# Substitutions in a Nanobody Against UPF0235 Protein THEYE_A0407

The target is UPF0235 protein THEYE_A0407, of which the sequence below may be a single domain.

Target sequence: MEIPLSKDKDGYLLKVLVKTGAKITGIGGIEGNTLKLRLAAQPHDGLANKELIEMLSEILNIPKSRIEIIKGKTSKHKIIKLKGELV

Starting binder, a nanobody (both chains are numbered sequentially from their first residue): QVQLQESGGGLVQAGGSLRLSCAVSGSGLTLKGGGWYRQAPGKQREFVASIKSDGSTRYRDSVKGRFTISRDNAKNTVYLQMNSLKPEDTAVYYCNALLWSRDEPGLVFLYWGQGTQVTVSS

The structures and the binding outcomes described here are all computed; none has been measured.

## 1. Trial 1: L110P

The first substitution replaces Leu110, in the binder's CDR3, with proline. The starting design has no predicted pose reliable enough to read, so the target residues that Leu110 touches cannot be stated.

The predicted call for L110P: binding is down. The variant has no reliable pose either, so contacts cannot explain the result. Proline's rigid ring restricts the backbone, which may not suit this part of the loop. The starting design remains the best so far.

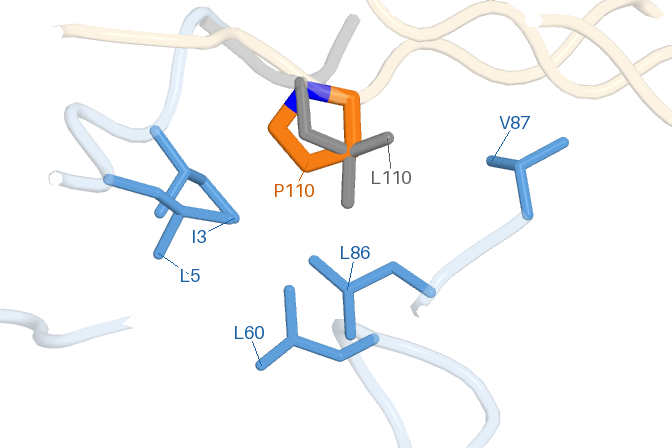
Close-up of L110P, with the old side chain in gray, the new one in orange and target residues Ile3, Leu5, Leu60, Leu86 and Val87 in blue. Each close-up shows one of several predicted models, with close polar atoms joined by dashes; the text counts only contacts that most of the models share.

## 2. Trial 2: G106Q

Gly106, also in CDR3, becomes glutamine. This exchanges a residue with no side chain for one that is long and polar. The contacts of Gly106 are likewise unknown at this stage.

The G106Q variant of the binder is predicted to engage the target less strongly than the best design so far does. No trustworthy pose emerges, and the cause stays open. The substitution is not carried forward.

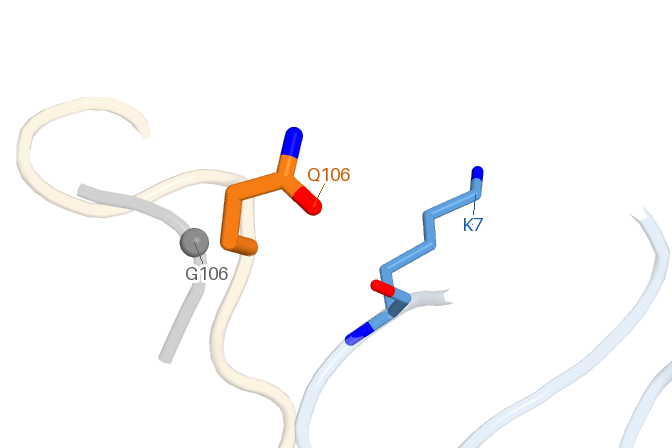
Close-up of G106Q beside target residue Lys7.

## 3. Trial 3: G33Y and G34F

Two neighbouring glycines in CDR1 are replaced together by large aromatic residues, Gly33 by tyrosine and Gly34 by phenylalanine. What the glycines touch is not known.

Carrying G33Y and G34F, the binder is, in relation to the best design so far, predicted to be impaired in binding. The pose remains uncertain. Two bulky rings may crowd a place where glycine takes up almost no room, but the trial cannot say which of them matters. Both glycines stay.

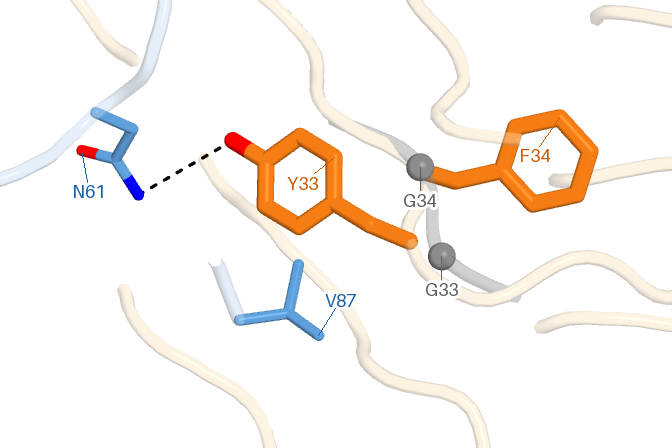
Close-up of G33Y and G34F, the old binder laid onto the new pose, with target residues Asn61 and Val87.

## 4. Trial 4: F109P

Phe109 in CDR3 becomes proline, which removes an aromatic ring and stiffens the backbone. The contacts of Phe109 cannot yet be read.

The predicted call for F109P: binding is down. With no dependable model of the variant, the loss of the ring and the added rigidity are both possible causes. Phe109 is retained.

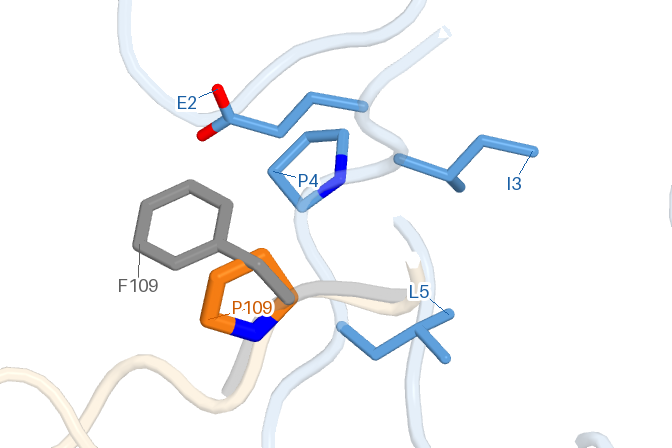
Close-up of F109P, with target residues Glu2, Ile3, Pro4 and Leu5.

## 5. Trial 5: V108A

Val108, in the middle of the same CDR3 stretch, is trimmed to alanine. Its own contacts are unknown, since the best design so far is still the starting one.

The V108A variant of the binder is predicted to engage the target far more strongly than the best design so far does. A confident pose now appears. In it, the backbone of Ala108 hydrogen-bonds with the backbone of the target's Leu5, and its small side chain packs against the target's Tyr12. A plausible reason is that the smaller residue lets the loop lie close to the target here. V108A is carried forward.

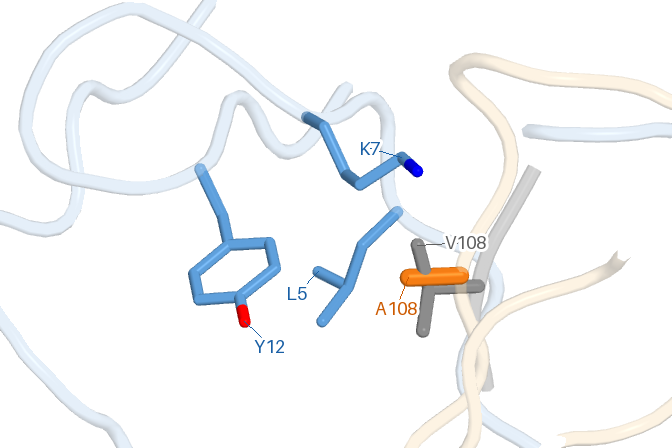
Close-up of V108A, with target residues Leu5, Lys7 and Tyr12.

## 6. Trial 6: L107F

Leu107 precedes Ala108 in CDR3 and makes only glancing contact with the target's Leu5 and Lys7. The substitution exchanges it for the larger, aromatic phenylalanine.

Carrying L107F, the binder is, in relation to the best design so far, predicted to be impaired in binding. Phe107 packs against the target's Asn33, and the binder's Trp112 gains packing on Asn61. These added contacts do not explain the loss. Leu107 stays.

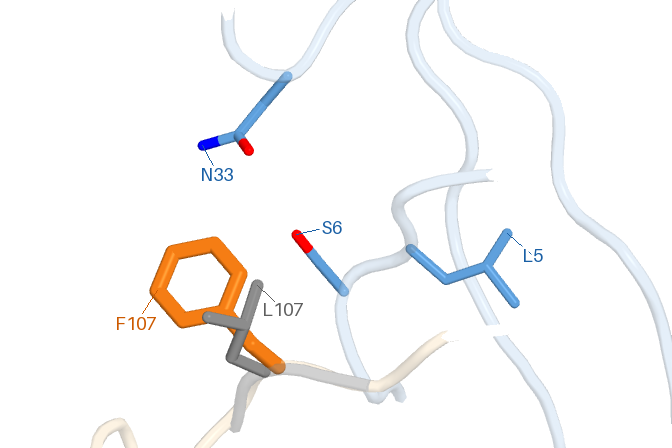
Close-up of L107F, with target residues Leu5, Ser6 and Asn33.

## 7. Trial 7: A108I

This trial returns to position 108, where Ala108 bonds through its backbone to Leu5 and packs on Tyr12. Isoleucine is larger and branched.

The predicted call for A108I: binding is far down. The confident pose disappears, and with it any readable contact. Isoleucine, like the original valine, is bulkier than alanine, so the likely inference is that space is tight at this position. Ala108 is kept.

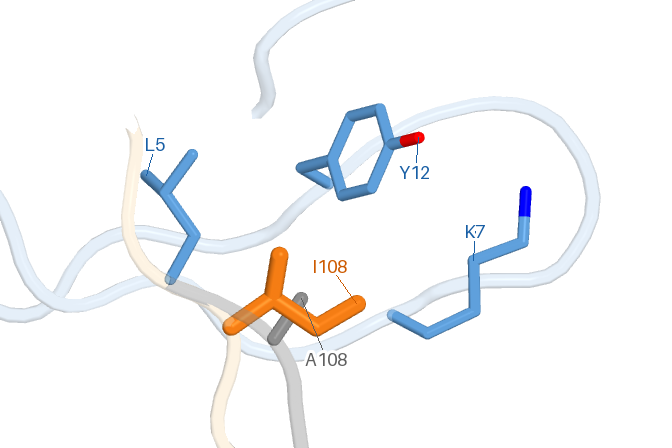
Close-up of A108I, with target residues Leu5, Lys7 and Tyr12.

## 8. Trial 8: F109Y

Phe109 can now be seen packing on the target's Glu2 and Pro4. Tyrosine keeps the aromatic ring and adds a hydroxyl group.

The F109Y variant of the binder is predicted to engage the target about as strongly as the best design so far does. Tyr109 packs on the same two residues. Elsewhere, the binder's Lys52 gives up its salt bridge and packing with Glu85 and packs on Val87 instead, while Trp100 gains packing on Tyr12. The preserved ring probably accounts for the tolerance. Phe109 remains in the best design so far.

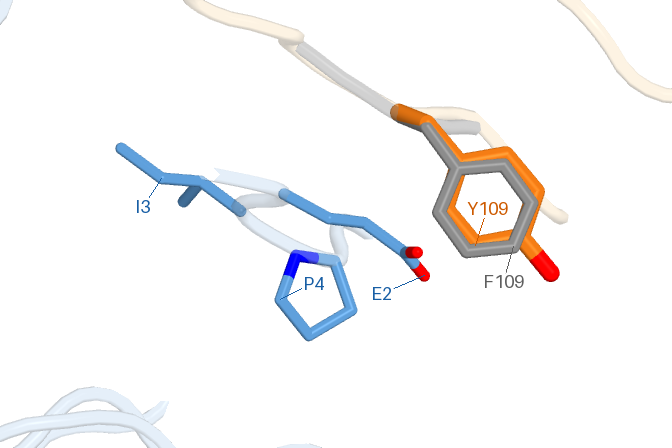
Close-up of F109Y, with target residues Glu2, Ile3 and Pro4.

## 9. Trial 9: G106V

Gly106 forms a backbone-to-backbone hydrogen bond with the target's Lys7. Valine introduces a branched, hydrophobic side chain.

Carrying G106V, the binder is, in relation to the best design so far, predicted to be impaired in binding. The hydrogen bond to Lys7 survives, so the recorded contacts do not account for the loss. Gly106 stays.

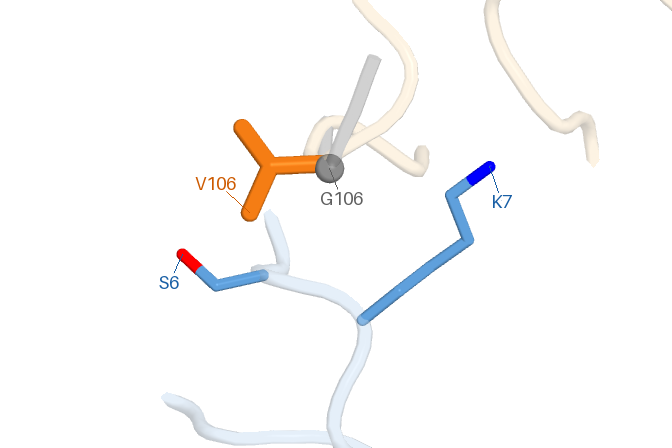
Close-up of G106V, with target residues Ser6 and Lys7.

## 10. Trial 10: L110N

Leu110 pairs with the target's Ile3 through a backbone-to-backbone hydrogen bond. Asparagine replaces its hydrophobic side chain with a polar one.

The predicted call for L110N: binding is down. The bond to Ile3 is retained and Trp100 gains packing on Tyr12, but the binder's Leu98 no longer packs on Val87. A polar side chain may simply suit this position less well than a hydrophobic one. Leu110 is kept.

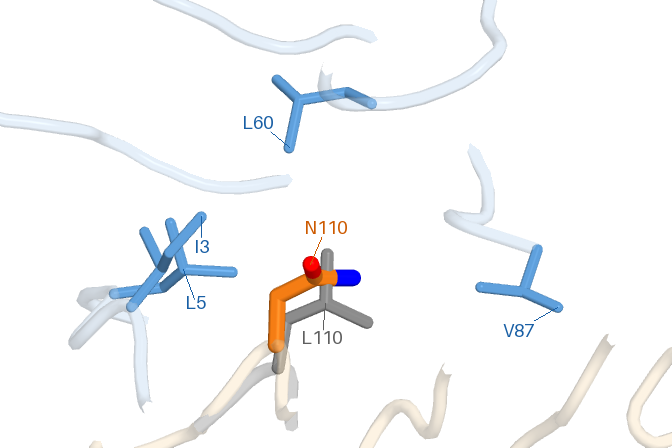
Close-up of L110N, with target residues Ile3, Leu5, Leu60 and Val87.

## 11. Trial 11: S50R

Ser50 lies in CDR2 and only brushes the target's Val87. Arginine is much longer and positively charged.

The S50R variant of the binder is predicted to engage the target about as strongly as the best design so far does. Arg50 packs on Val87, but this fuller contact brings no clear predicted benefit, perhaps because Val87 offers no charge to pair with arginine. Ser50 remains.

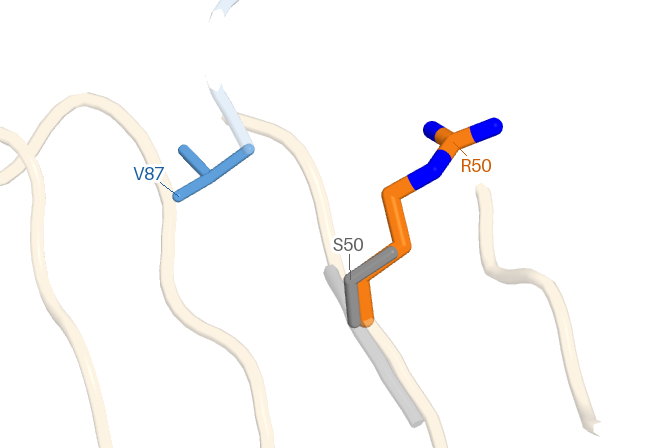
Close-up of S50R beside target residue Val87.

## 12. Trial 12: Y111P

Tyr111, near the end of CDR3, both hydrogen-bonds to the target's Glu2 and packs on it. Proline can supply neither the hydroxyl group nor the ring.

Carrying Y111P, the binder is, in relation to the best design so far, predicted to be severely impaired in binding. Pro111 makes only slight contact with Met1 and Glu2. The salt bridge between Lys52 and Glu85 is lost, as is the packing of Phe109 on Pro4. Losing the packing on Glu2 is a likely contributor. Tyr111 is kept.

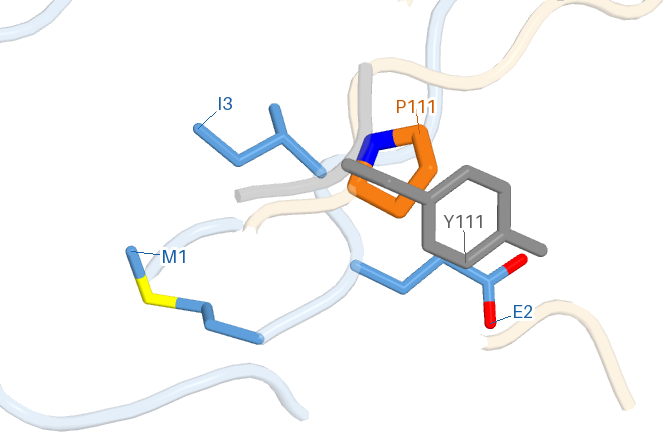
Close-up of Y111P, with target residues Met1, Glu2 and Ile3.

## 13. Trial 13: G34V and G106N

Two substitutions are made together. Gly34 in CDR1, which lightly touches Val87, becomes valine. Gly106 in CDR3, with its backbone bond to Lys7, becomes asparagine.

The predicted call for G34V with G106N: binding is up. Val34 still touches Val87 only lightly, and Asn106 keeps the backbone bond to Lys7. The contacts therefore do not explain the gain, and it cannot be assigned to either substitution. Both are carried forward.

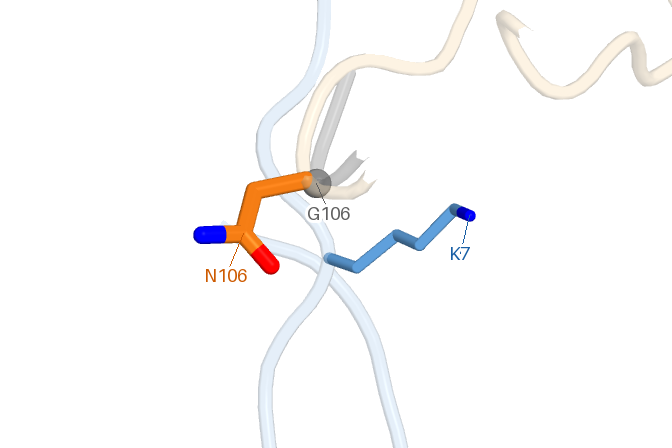
Close-up of G106N beside target residue Lys7.

## 14. Trial 14: G33Q

Gly33 in CDR1 makes slight contact with the target's Val87. Glutamine gives it a long, polar side chain.

The G33Q variant of the binder is predicted to engage the target far less strongly than the best design so far does. Gln33 does gain contacts: it packs on Glu85 and Val87, and its side chain hydrogen-bonds to the backbone of Val87. In exchange, Leu98 loses its packing on Val87 and Tyr111 its hydrogen bond to Glu2. The longer side chain may be accommodated only at the expense of contacts elsewhere. Gly33 stays.

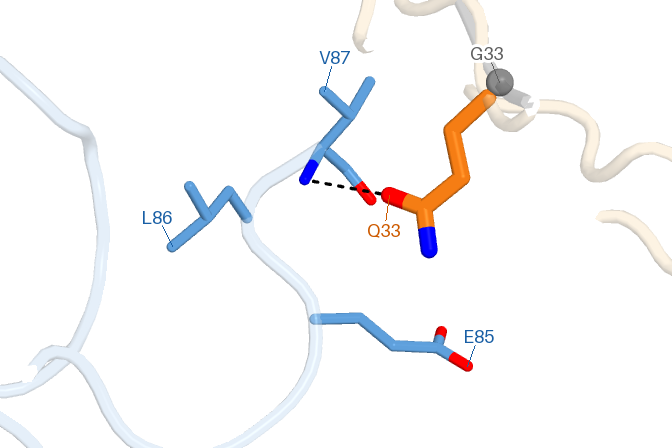
Close-up of G33Q, with target residues Glu85, Leu86 and Val87.

## 15. Trial 15: G33A

The same glycine, lightly touching Val87, now becomes alanine, which adds a single methyl group.

Carrying G33A, the binder is, in relation to the best design so far, predicted to be greatly improved in binding. Ala33 packs on Val87, while Leu98 loses its own packing there. A small hydrophobic side chain probably suits hydrophobic Val87 without demanding much space. G33A joins the best design so far.

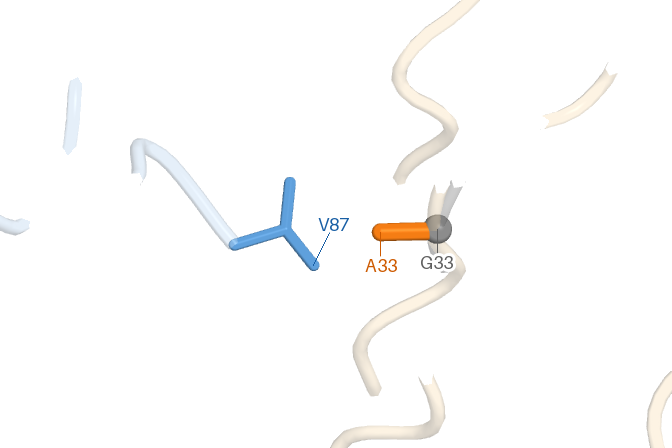
Close-up of G33A beside target residue Val87.

## 16. Trial 16: L110V and Y111I

Leu110, backbone-bonded to Ile3, becomes valine. At the same time Tyr111, which hydrogen-bonds to and packs on Glu2, becomes isoleucine.

The predicted call for L110V with Y111I: binding is down. Val110 keeps the bond to Ile3 and adds packing on Leu5 and Leu86. Ile111 still packs on Glu2 but lacks the hydrogen bond, and the binder's Trp112 loses both its backbone bond to Met1 and its packing there. Those losses may outweigh the gains, though the two substitutions cannot be separated. Neither is kept.

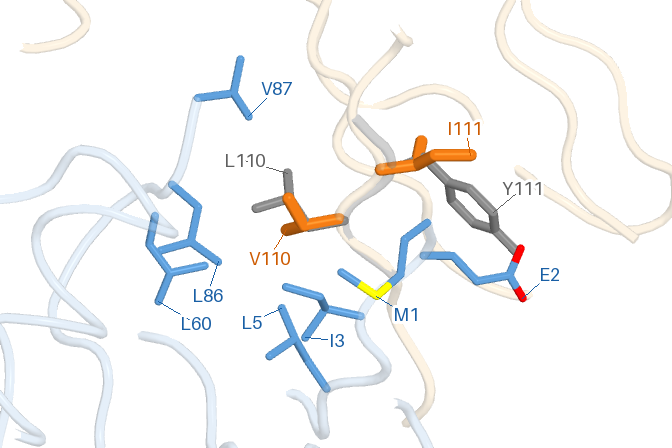
Close-up of L110V and Y111I, with target residues Met1, Glu2, Ile3, Leu5, Leu60, Leu86 and Val87.

## 17. Trial 17: S101N and Y111I

Ser101 in CDR3 makes marginal contact with the target's Lys7 and becomes asparagine. Tyr111, bonded to and packed on Glu2, again becomes isoleucine.

The variant of the binder with S101N and Y111I is predicted to engage the target about as strongly as the best design so far does. Asn101 has no lasting contact with the target. Ile111 packs on Glu2 without the hydrogen bond. Phe109 loses packing on Glu2, and Trp112 trades packing on Met1 for packing on Asn61. Retained packing at position 111 may soften the loss of the bond, but S101N could also be compensating. Neither substitution is carried forward.

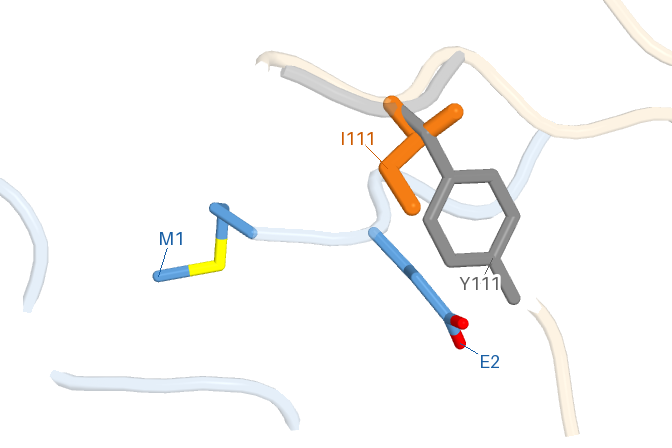
Close-up of Y111I, with target residues Met1 and Glu2.

## 18. Trial 18: A33L

Ala33 packs on Val87. Leucine is also hydrophobic but considerably larger.

Carrying A33L, the binder is, in relation to the best design so far, predicted to be severely impaired in binding. No reliable pose remains. Since alanine and leucine are both hydrophobic, size is the likelier problem. Ala33 stays.

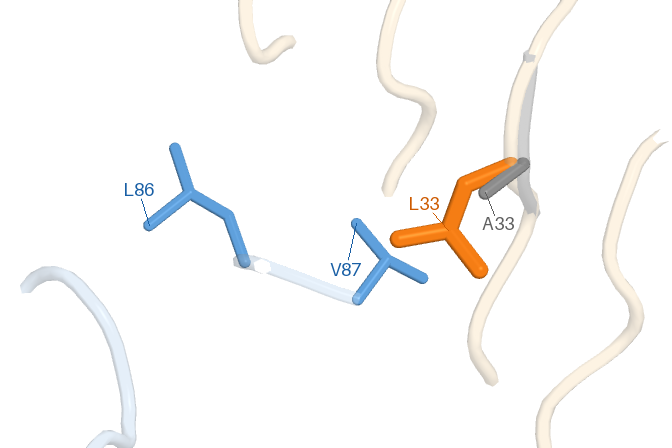
Close-up of A33L, the variant laid onto the earlier design's pose, with target residues Leu86 and Val87.

## The best design overall

The best design is the one reached in Trial 15, which carries G33A, G34V, G106N and V108A. It is predicted to bind far more strongly than the starting binder, and its modelled interface is confident.

Final binder sequence: QVQLQESGGGLVQAGGSLRLSCAVSGSGLTLKAVGWYRQAPGKQREFVASIKSDGSTRYRDSVKGRFTISRDNAKNTVYLQMNSLKPEDTAVYYCNALLWSRDEPNLAFLYWGQGTQVTVSS

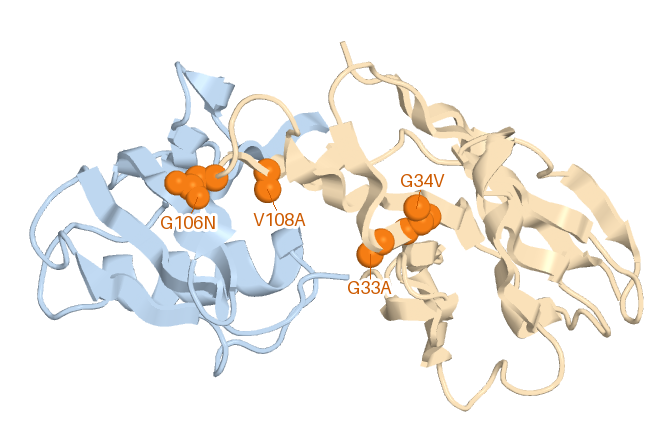
The whole final complex, with the target in pale blue, the binder in pale orange and the side chains that differ from the start as orange spheres.

## What this target wants from a binder

The predictions favor a CDR3 that runs along the target's first strand. In the final model, binder residues 106, 108 and 110 form backbone hydrogen bonds with Lys7, Leu5 and Ile3, and Trp112 does the same with Met1. Proline is best avoided at 109, 110 and 111, where each trial of it is predicted to weaken binding.

Position 108 needs a small side chain: alanine is favored over both valine and isoleucine. Position 33, facing Val87, also favors alanine. Glycine fills less of the space, while glutamine and leucine are predicted to do much worse.

At 109, an aromatic ring suits Glu2 and Pro4, and phenylalanine and tyrosine fare about equally. At 110, leucine is the safest choice; asparagine is disfavored, and valine was tried only alongside Y111I. At 111, tyrosine both packs on and hydrogen-bonds to Glu2. Isoleucine may be tolerated, but the evidence comes only from paired substitutions.

Asparagine at 106 is favored only in company with valine at 34, so their separate values are unknown. Lys52 can form a salt bridge with Glu85, although F109Y loses it without a clear predicted penalty. More contact is not a sufficient goal: L107F and G33Q both gain contacts and are still predicted to bind less well.